Our target is the bacterial flagellar export chaperone FliS.

Target sequence: MAIVSPYEQYEMTKILSSSPLERVILLYRRSIGLLERSIEALDSNDLIGFSENIGKACKIIEYLLSVLDTERGGIVAENLAKLYDFSLFTLTSSNISKDREGILRVKNILTGLLESWEEIKRYG

Starting binder: MSEEERRFIRAAFRLEVYAPEPLLALEGGEEPSEEEREEIREAAREFLEEFDSPEELLEFFLGIFR

Modelled complex:
Amino acid sequence: MAIVSPYEQYEMTKILSSSPLERVILLYRRSIGLLERSIEALDSNDLIGFSENIGKACKIIEYLLSVLDTERGGIVAENLAKLYDFSLFTLTSSNISKDREGILRVKNILTGLLESWEEIKRYG
Amino acid sequence: MSEEERRFIRAAFRLEVYAPEPLLALEGGEEPSEEEREEIREAAREFLEEFDSPEELLEFFLGIFR
């Protein structure tokens, strides 16, 4: 059994104890931050940091895709699934080609969606 | 209607509008026309009208994620 740092244990506990929407919001914020750091890394010629931050963001988006309930969420969930799929394709392509604009495009998509999720959660 | 309810309805409307717009640009390779944007807005309004109350709409959004 691996021993995790106190910070990592706190993050895991917070995510695991959150409601589904709270968890999604936390993961959106984390992925946006990772994409911001990847852009900063690219601007500083840190290609390792660029790729590592993108990879971490992709894992979060894969998780978001895996927890969509397309039966209950109908067309909203279907469109979100397509957007997550587009985001994964765009991030992977941008990582290979070092395409700053592709990373920014995905960050902007996630930011707009996050704003709506935050308002929906605030109402509930 | 309270201000909190108005913000919630606006956020739900934006989510319905915001999700389809990037998908249309992907398919056509260009930004959606004003006609396409209006079709998206009308579909979003029709979607919101399917709910009898803000509480019913909230339950829908809370159930999108497992």

Every structure and binding outcome here is a computational prediction, and none comes from an assay.

## Variant 1: F61->L

We begin in the binder's third helix, where F61 rests against the target's W117 and I120. Honestly, the F61->L mutant looks like an improvement in the predictions, and it becomes the running best. Leucine keeps only I120, and binder Y18 loses several contacts too. The contacts don't explain the gain, though a smaller hydrophobic group may fit more easily.

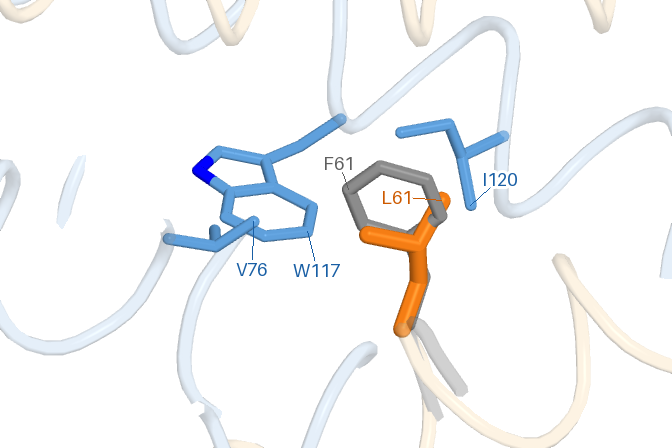
F61->L near target V76, W117 and I120, with the old side chain gray, the new one orange and target residues blue. Dashes in these pictures mark polar contacts in a single prediction; the text counts only contacts that most of the models share.

## Variant 2: R7->E

In the binder's first helix, R7 just grazes the target's E119. Predicted binding strength for R7->E seems far lower than for the running best. No reliable pose emerges, plausibly because two negative charges now face each other.

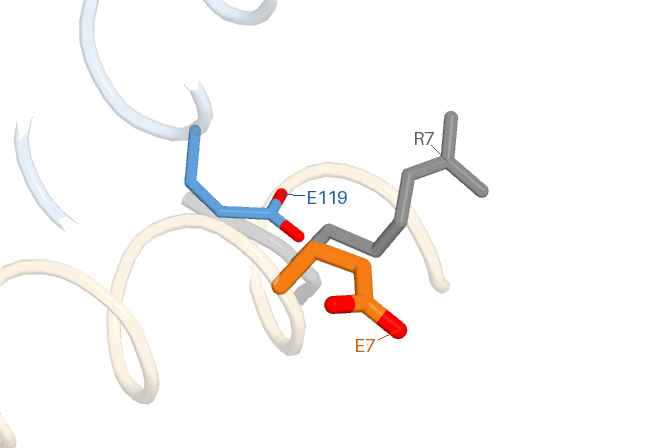
R7->E beside target E119.

## Variant 3: E4->Y

Binder E4, early in that helix, leans on the target's Y123. As long as E4->Y is included, the binder is expected to underperform the running best. Tyrosine keeps the contact, while binder R7 forms a salt bridge with target E119 but also approaches the positive R122. That repulsion might contribute.

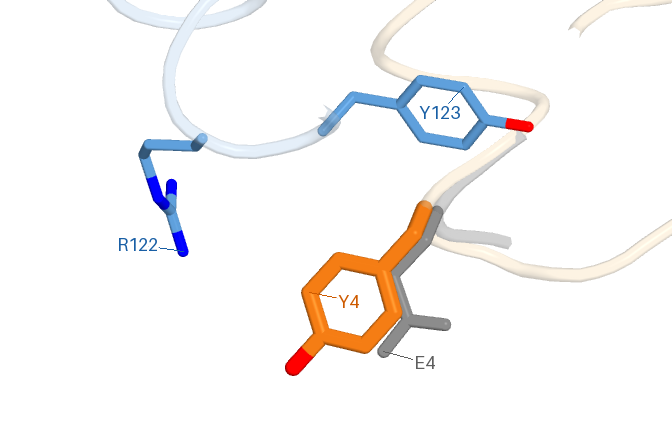
E4->Y with target R122 and Y123.

## Variant 4: F8->Y

One turn along, binder F8 sits against the target's I120 and Y123. F8->Y is likely, by prediction, to be highly detrimental to binding. The complex has no dependable pose. We add only a hydroxyl, so I suspect this hydrophobic spot has little room for it or no partner to offer.

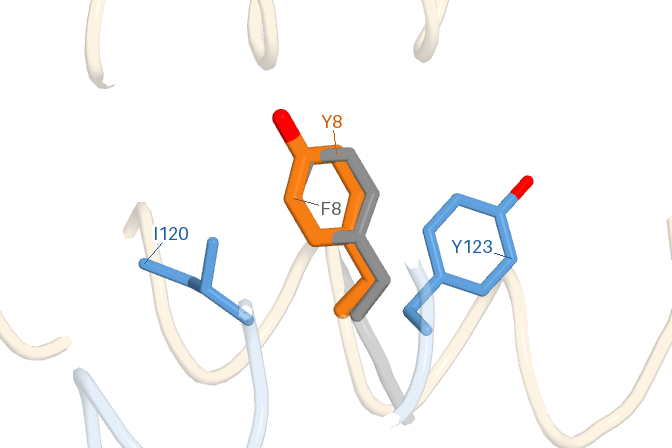
F8->Y with target I120 and Y123.

## Variant 5: Y18->D

Further down the first helix, binder Y18 lies over the target's G112. The Y18->D change hurts predicted binding badly, leaving the pose uncertain. Glycine leaves a shallow surface that a flat ring can cover, and a short, charged aspartate probably cannot.

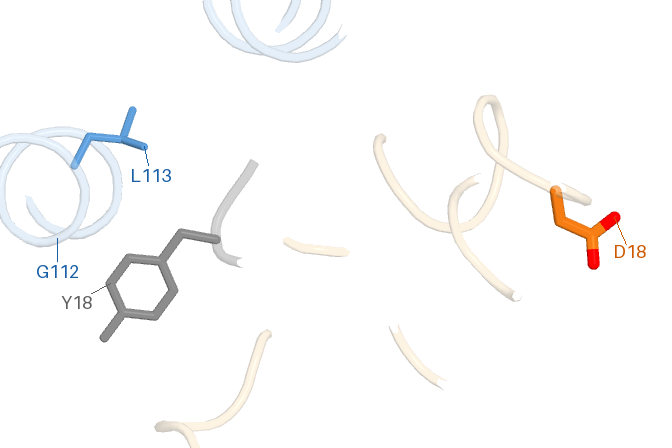
Y18->D laid onto the earlier design's pose, near target G112 and L113.

## Variant 6: P22->E

Binder P22, also in the first helix, touches the target's L83 and I109. The computed effect of P22->E on binding is strongly positive, and we have a new running best. Glutamate makes a salt bridge with target R105, while binder Y18 gains hydrogen bonds to the backbone of target N108 and I109. The charge pair is a likely reason, and removing proline may also ease the helix.

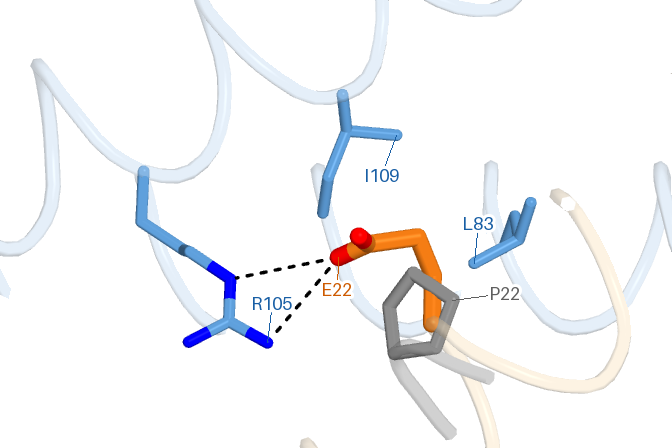
P22->E among target L83, R105 and I109.

## Variant 7: F8->T

Back to binder F8 and its target partners, I120 and Y123. The modelled F8->T mutant looks like a big step backward. Threonine finds no stable contact, and binder E5 loses target Y123 as well. Presumably a small polar group cannot fill the ring's place.

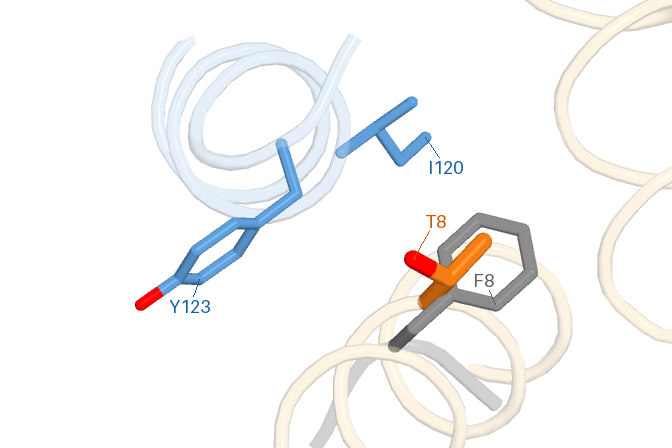
F8->T with target I120 and Y123.

## Variant 8: Y18->Q

Binder Y18 now covers the target's I109, G112 and L113, alongside its two hydrogen bonds. Computed binding for Y18->Q seems much weaker than for the running best. Glutamine makes no lasting contact, and binder R14 loses its salt bridge to target E115. Since a neutral side chain also fares poorly, the missing ring probably matters beyond any question of charge.

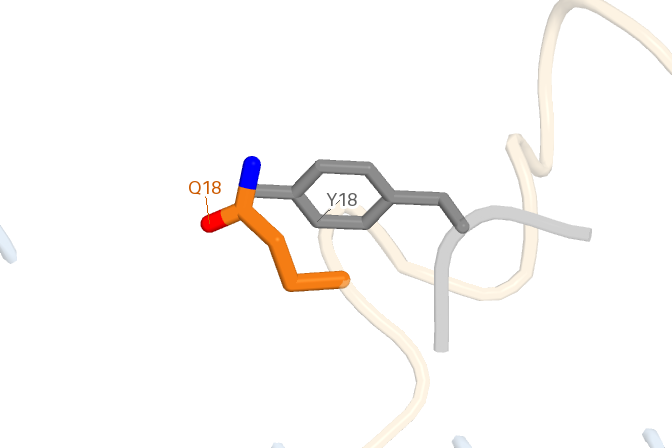
Y18->Q, with the old binder laid onto the new pose and no target residue close enough to draw.

## Variant 9: F8->V + L26->Y

Here we swap two first-helix residues: F8, against the target's I120 and Y123, and L26, against its F86. With F8->V + L26->Y included, the binder is predicted to fall far short of the running best. Tyrosine keeps F86, but valine meets target M12 instead, and the bridge from binder E22 to target R105 disappears. Earlier variants make me suspect position 8, though we cannot separate the swaps.

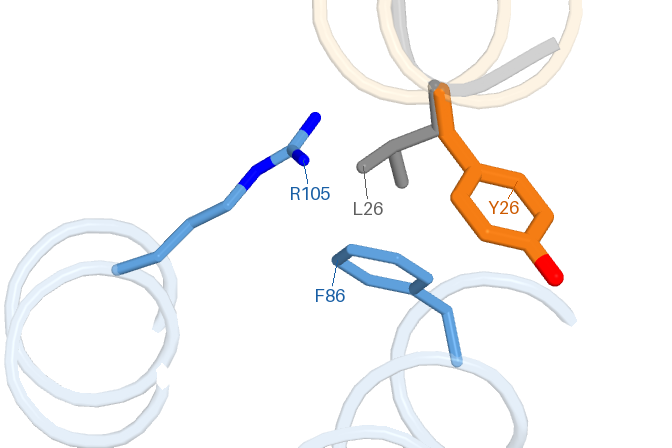
L26->Y near target F86 and R105, with the old binder laid onto the new pose.

## Variant 10: A11->R + P20->T

In the first helix, A11 touches the target's E119 and has a backbone hydrogen bond with its S116, while P20 brushes its N79. A11->R + P20->T is expected to be very detrimental to binding. Arginine bridges to E119 and threonine hydrogen-bonds to N79, yet the S116 bond goes, as do binder R14's bridge to target E115 and binder Y18's hold on target I109. The new polar pairs may come at the expense of the helix's fit, with either swap responsible.

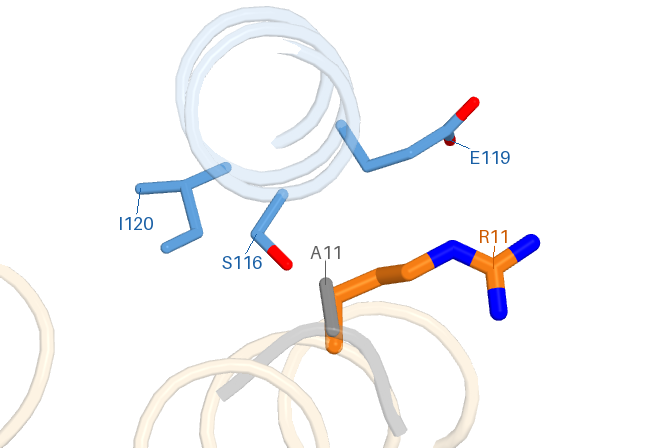
A11->R with target S116, E119 and I120.

## Variant 11: E16->D

Binder E16 reaches from the first helix to the target's V76. The E16->D change sharply hurts modelled binding. Aspartate scarcely reaches V76, and binder E22 loses target R105. The charge is unchanged, so shorter reach or aspartate's weaker preference for helices may be the cause.

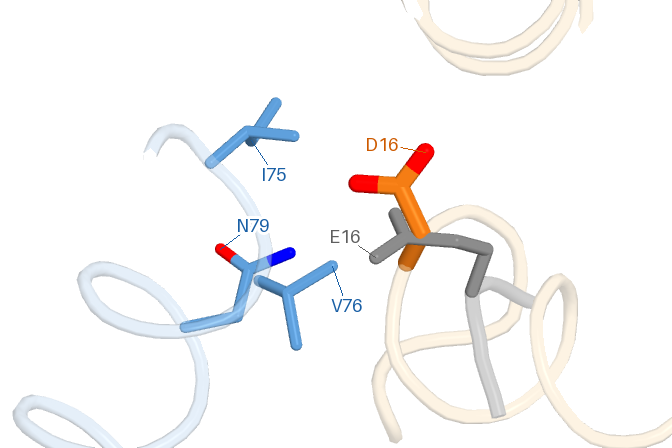
E16->D near target I75, V76 and N79.

## Variant 12: L15->T + L26->W

Along the same helix, L15 nestles against the target's S116 and W117, and L26 meets its F86. The predicted effect of L15->T + L26->W is strongly negative. No trustworthy pose appears. Threonine may give up hydrophobic contact, or tryptophan may be too bulky.

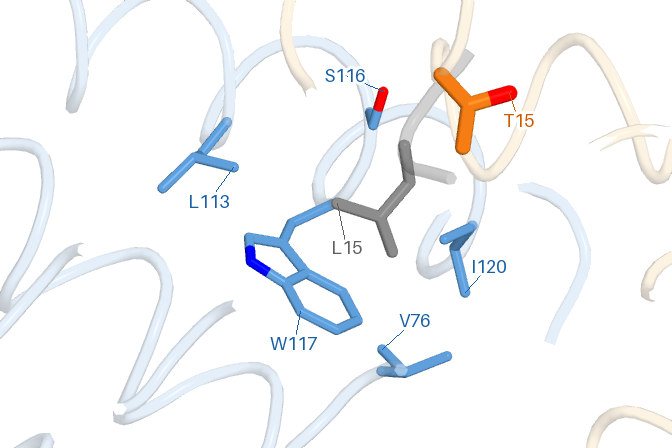
L15->T laid onto the earlier design's pose, near target V76, L113, S116, W117 and I120.

## Variant 13: Y18->F + P20->A

Binder Y18 spans the target's I109, G112 and L113 and bonds to its backbone, while binder P20 skims target N79. Y18->F + P20->A looks like a computed improvement, and both swaps enter the running best. Phenylalanine covers the same three residues without the hydrogen bonds, and alanine still only skims N79. Binder L15 and E16 gain hydrogen bonds to target S116 and N79, respectively. The hydroxyl appears dispensable, and losing proline may steady the helix, but neither swap can claim the credit alone.

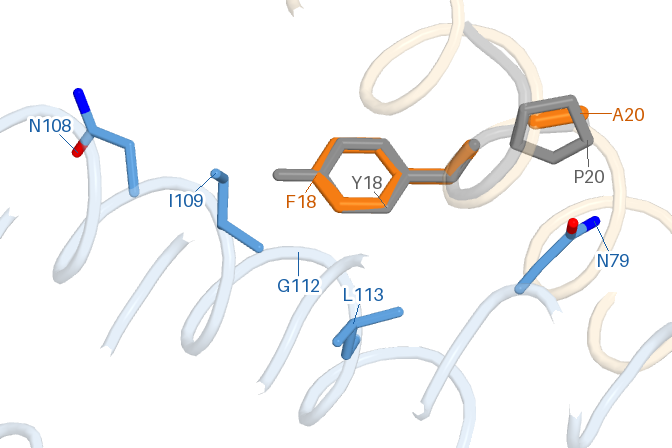
Y18->F + P20->A with target N79, N108, I109, G112 and L113.

## Variant 14: L15->V

Binder L15 touches the target's S116 and W117, with a backbone hydrogen bond to S116. Predicted binding strength for L15->V seems lower than for the running best. Valine keeps W117 but loses S116, probably because it is shorter and branches close to the backbone.

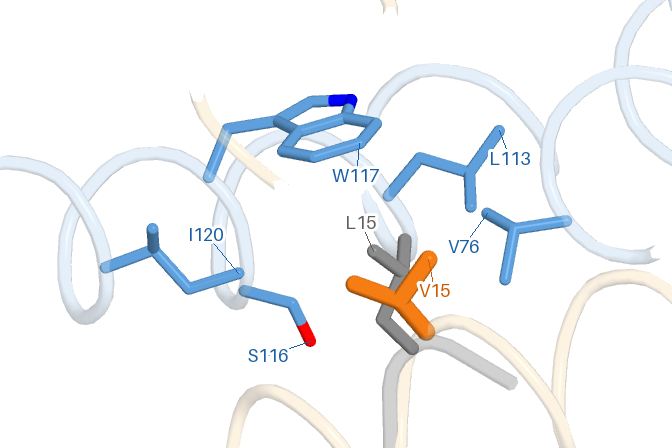
L15->V among target V76, L113, S116, W117 and I120.

## Variant 15: R7->V + L15->F

Binder R7 now rests on the target's E119, and L15 still meets S116 and W117. With R7->V + L15->F, the binder is expected to trail the running best by a wide margin. Valine hardly reaches E119. Phenylalanine adds target V76, L80 and L113, but the hydrogen bond to S116 is gone. Crowding at 15 or the lost positive charge at 7 could outweigh those extra contacts.

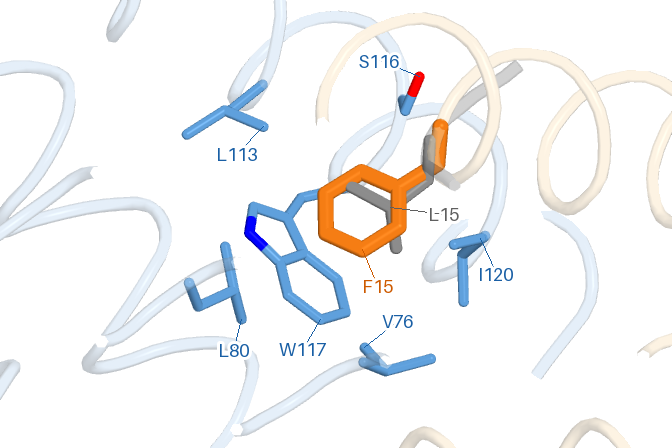
L15->F among target V76, L80, L113, S116, W117 and I120.

## Variant 16: F8->H + F18->V

Binder F8 contacts the target's I120 and Y123, and F18 covers its I109, G112 and L113. F8->H + F18->V is predicted to be severely detrimental to binding. The pose is unresolved. One ring becomes more polar and the other disappears, and either could be enough.

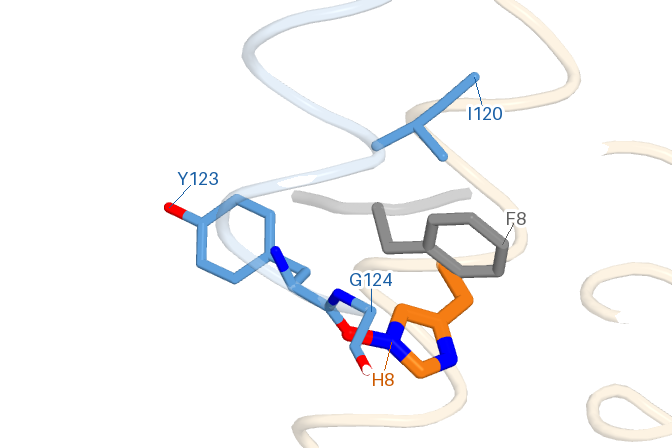
F8->H near target I120, Y123 and G124.

## What FliS wants from a binder

The best design overall carries F61->L, P22->E and Y18->F + P20->A. It is predicted to bind far better than the start, with a confidently modelled interface.

Final binder: MSEEERRFIRAAFRLEVFAAEELLALEGGEEPSEEEREEIREAAREFLEEFDSPEELLEFLLGIFR

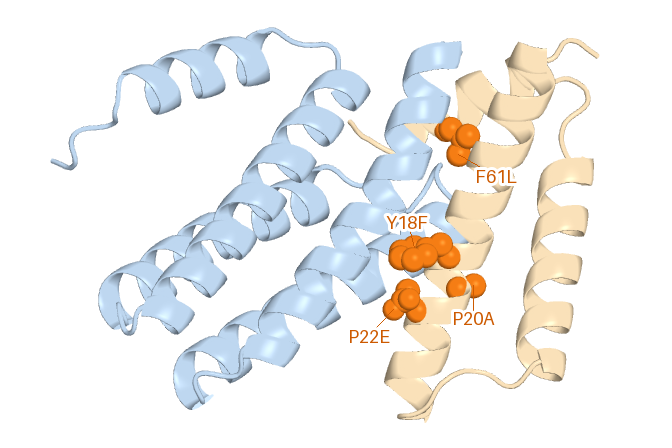
The final complex, with the target pale blue, the binder pale orange and side chains that differ from the start as orange spheres.

The predictions favor a hydrophobic stripe along the binder's first helix: phenylalanine at 8 against target I120 and Y123, leucine at 15 against S116 and W117, and an aromatic ring at 18 over I109, G112 and L113. Around it, they favor glutamate at 22 for target R105, glutamate's full length at 16, and arginine kept at 7 near target E119. Alanine at 11 and 20 and leucine at 26 are supported only by paired swaps.

In the third helix, leucine is preferred over phenylalanine at 61. The binder's tail, I64 to R66, also contacts the target around V67 to D69, though no variant tests it.

The predictions argue against smaller or more polar residues at 8, losing the ring at 18, shortening 15 or 16, tyrosine at 4, and a negative charge facing target E119. They also warn against trusting new contacts alone, since several variants gain some and still fare much worse.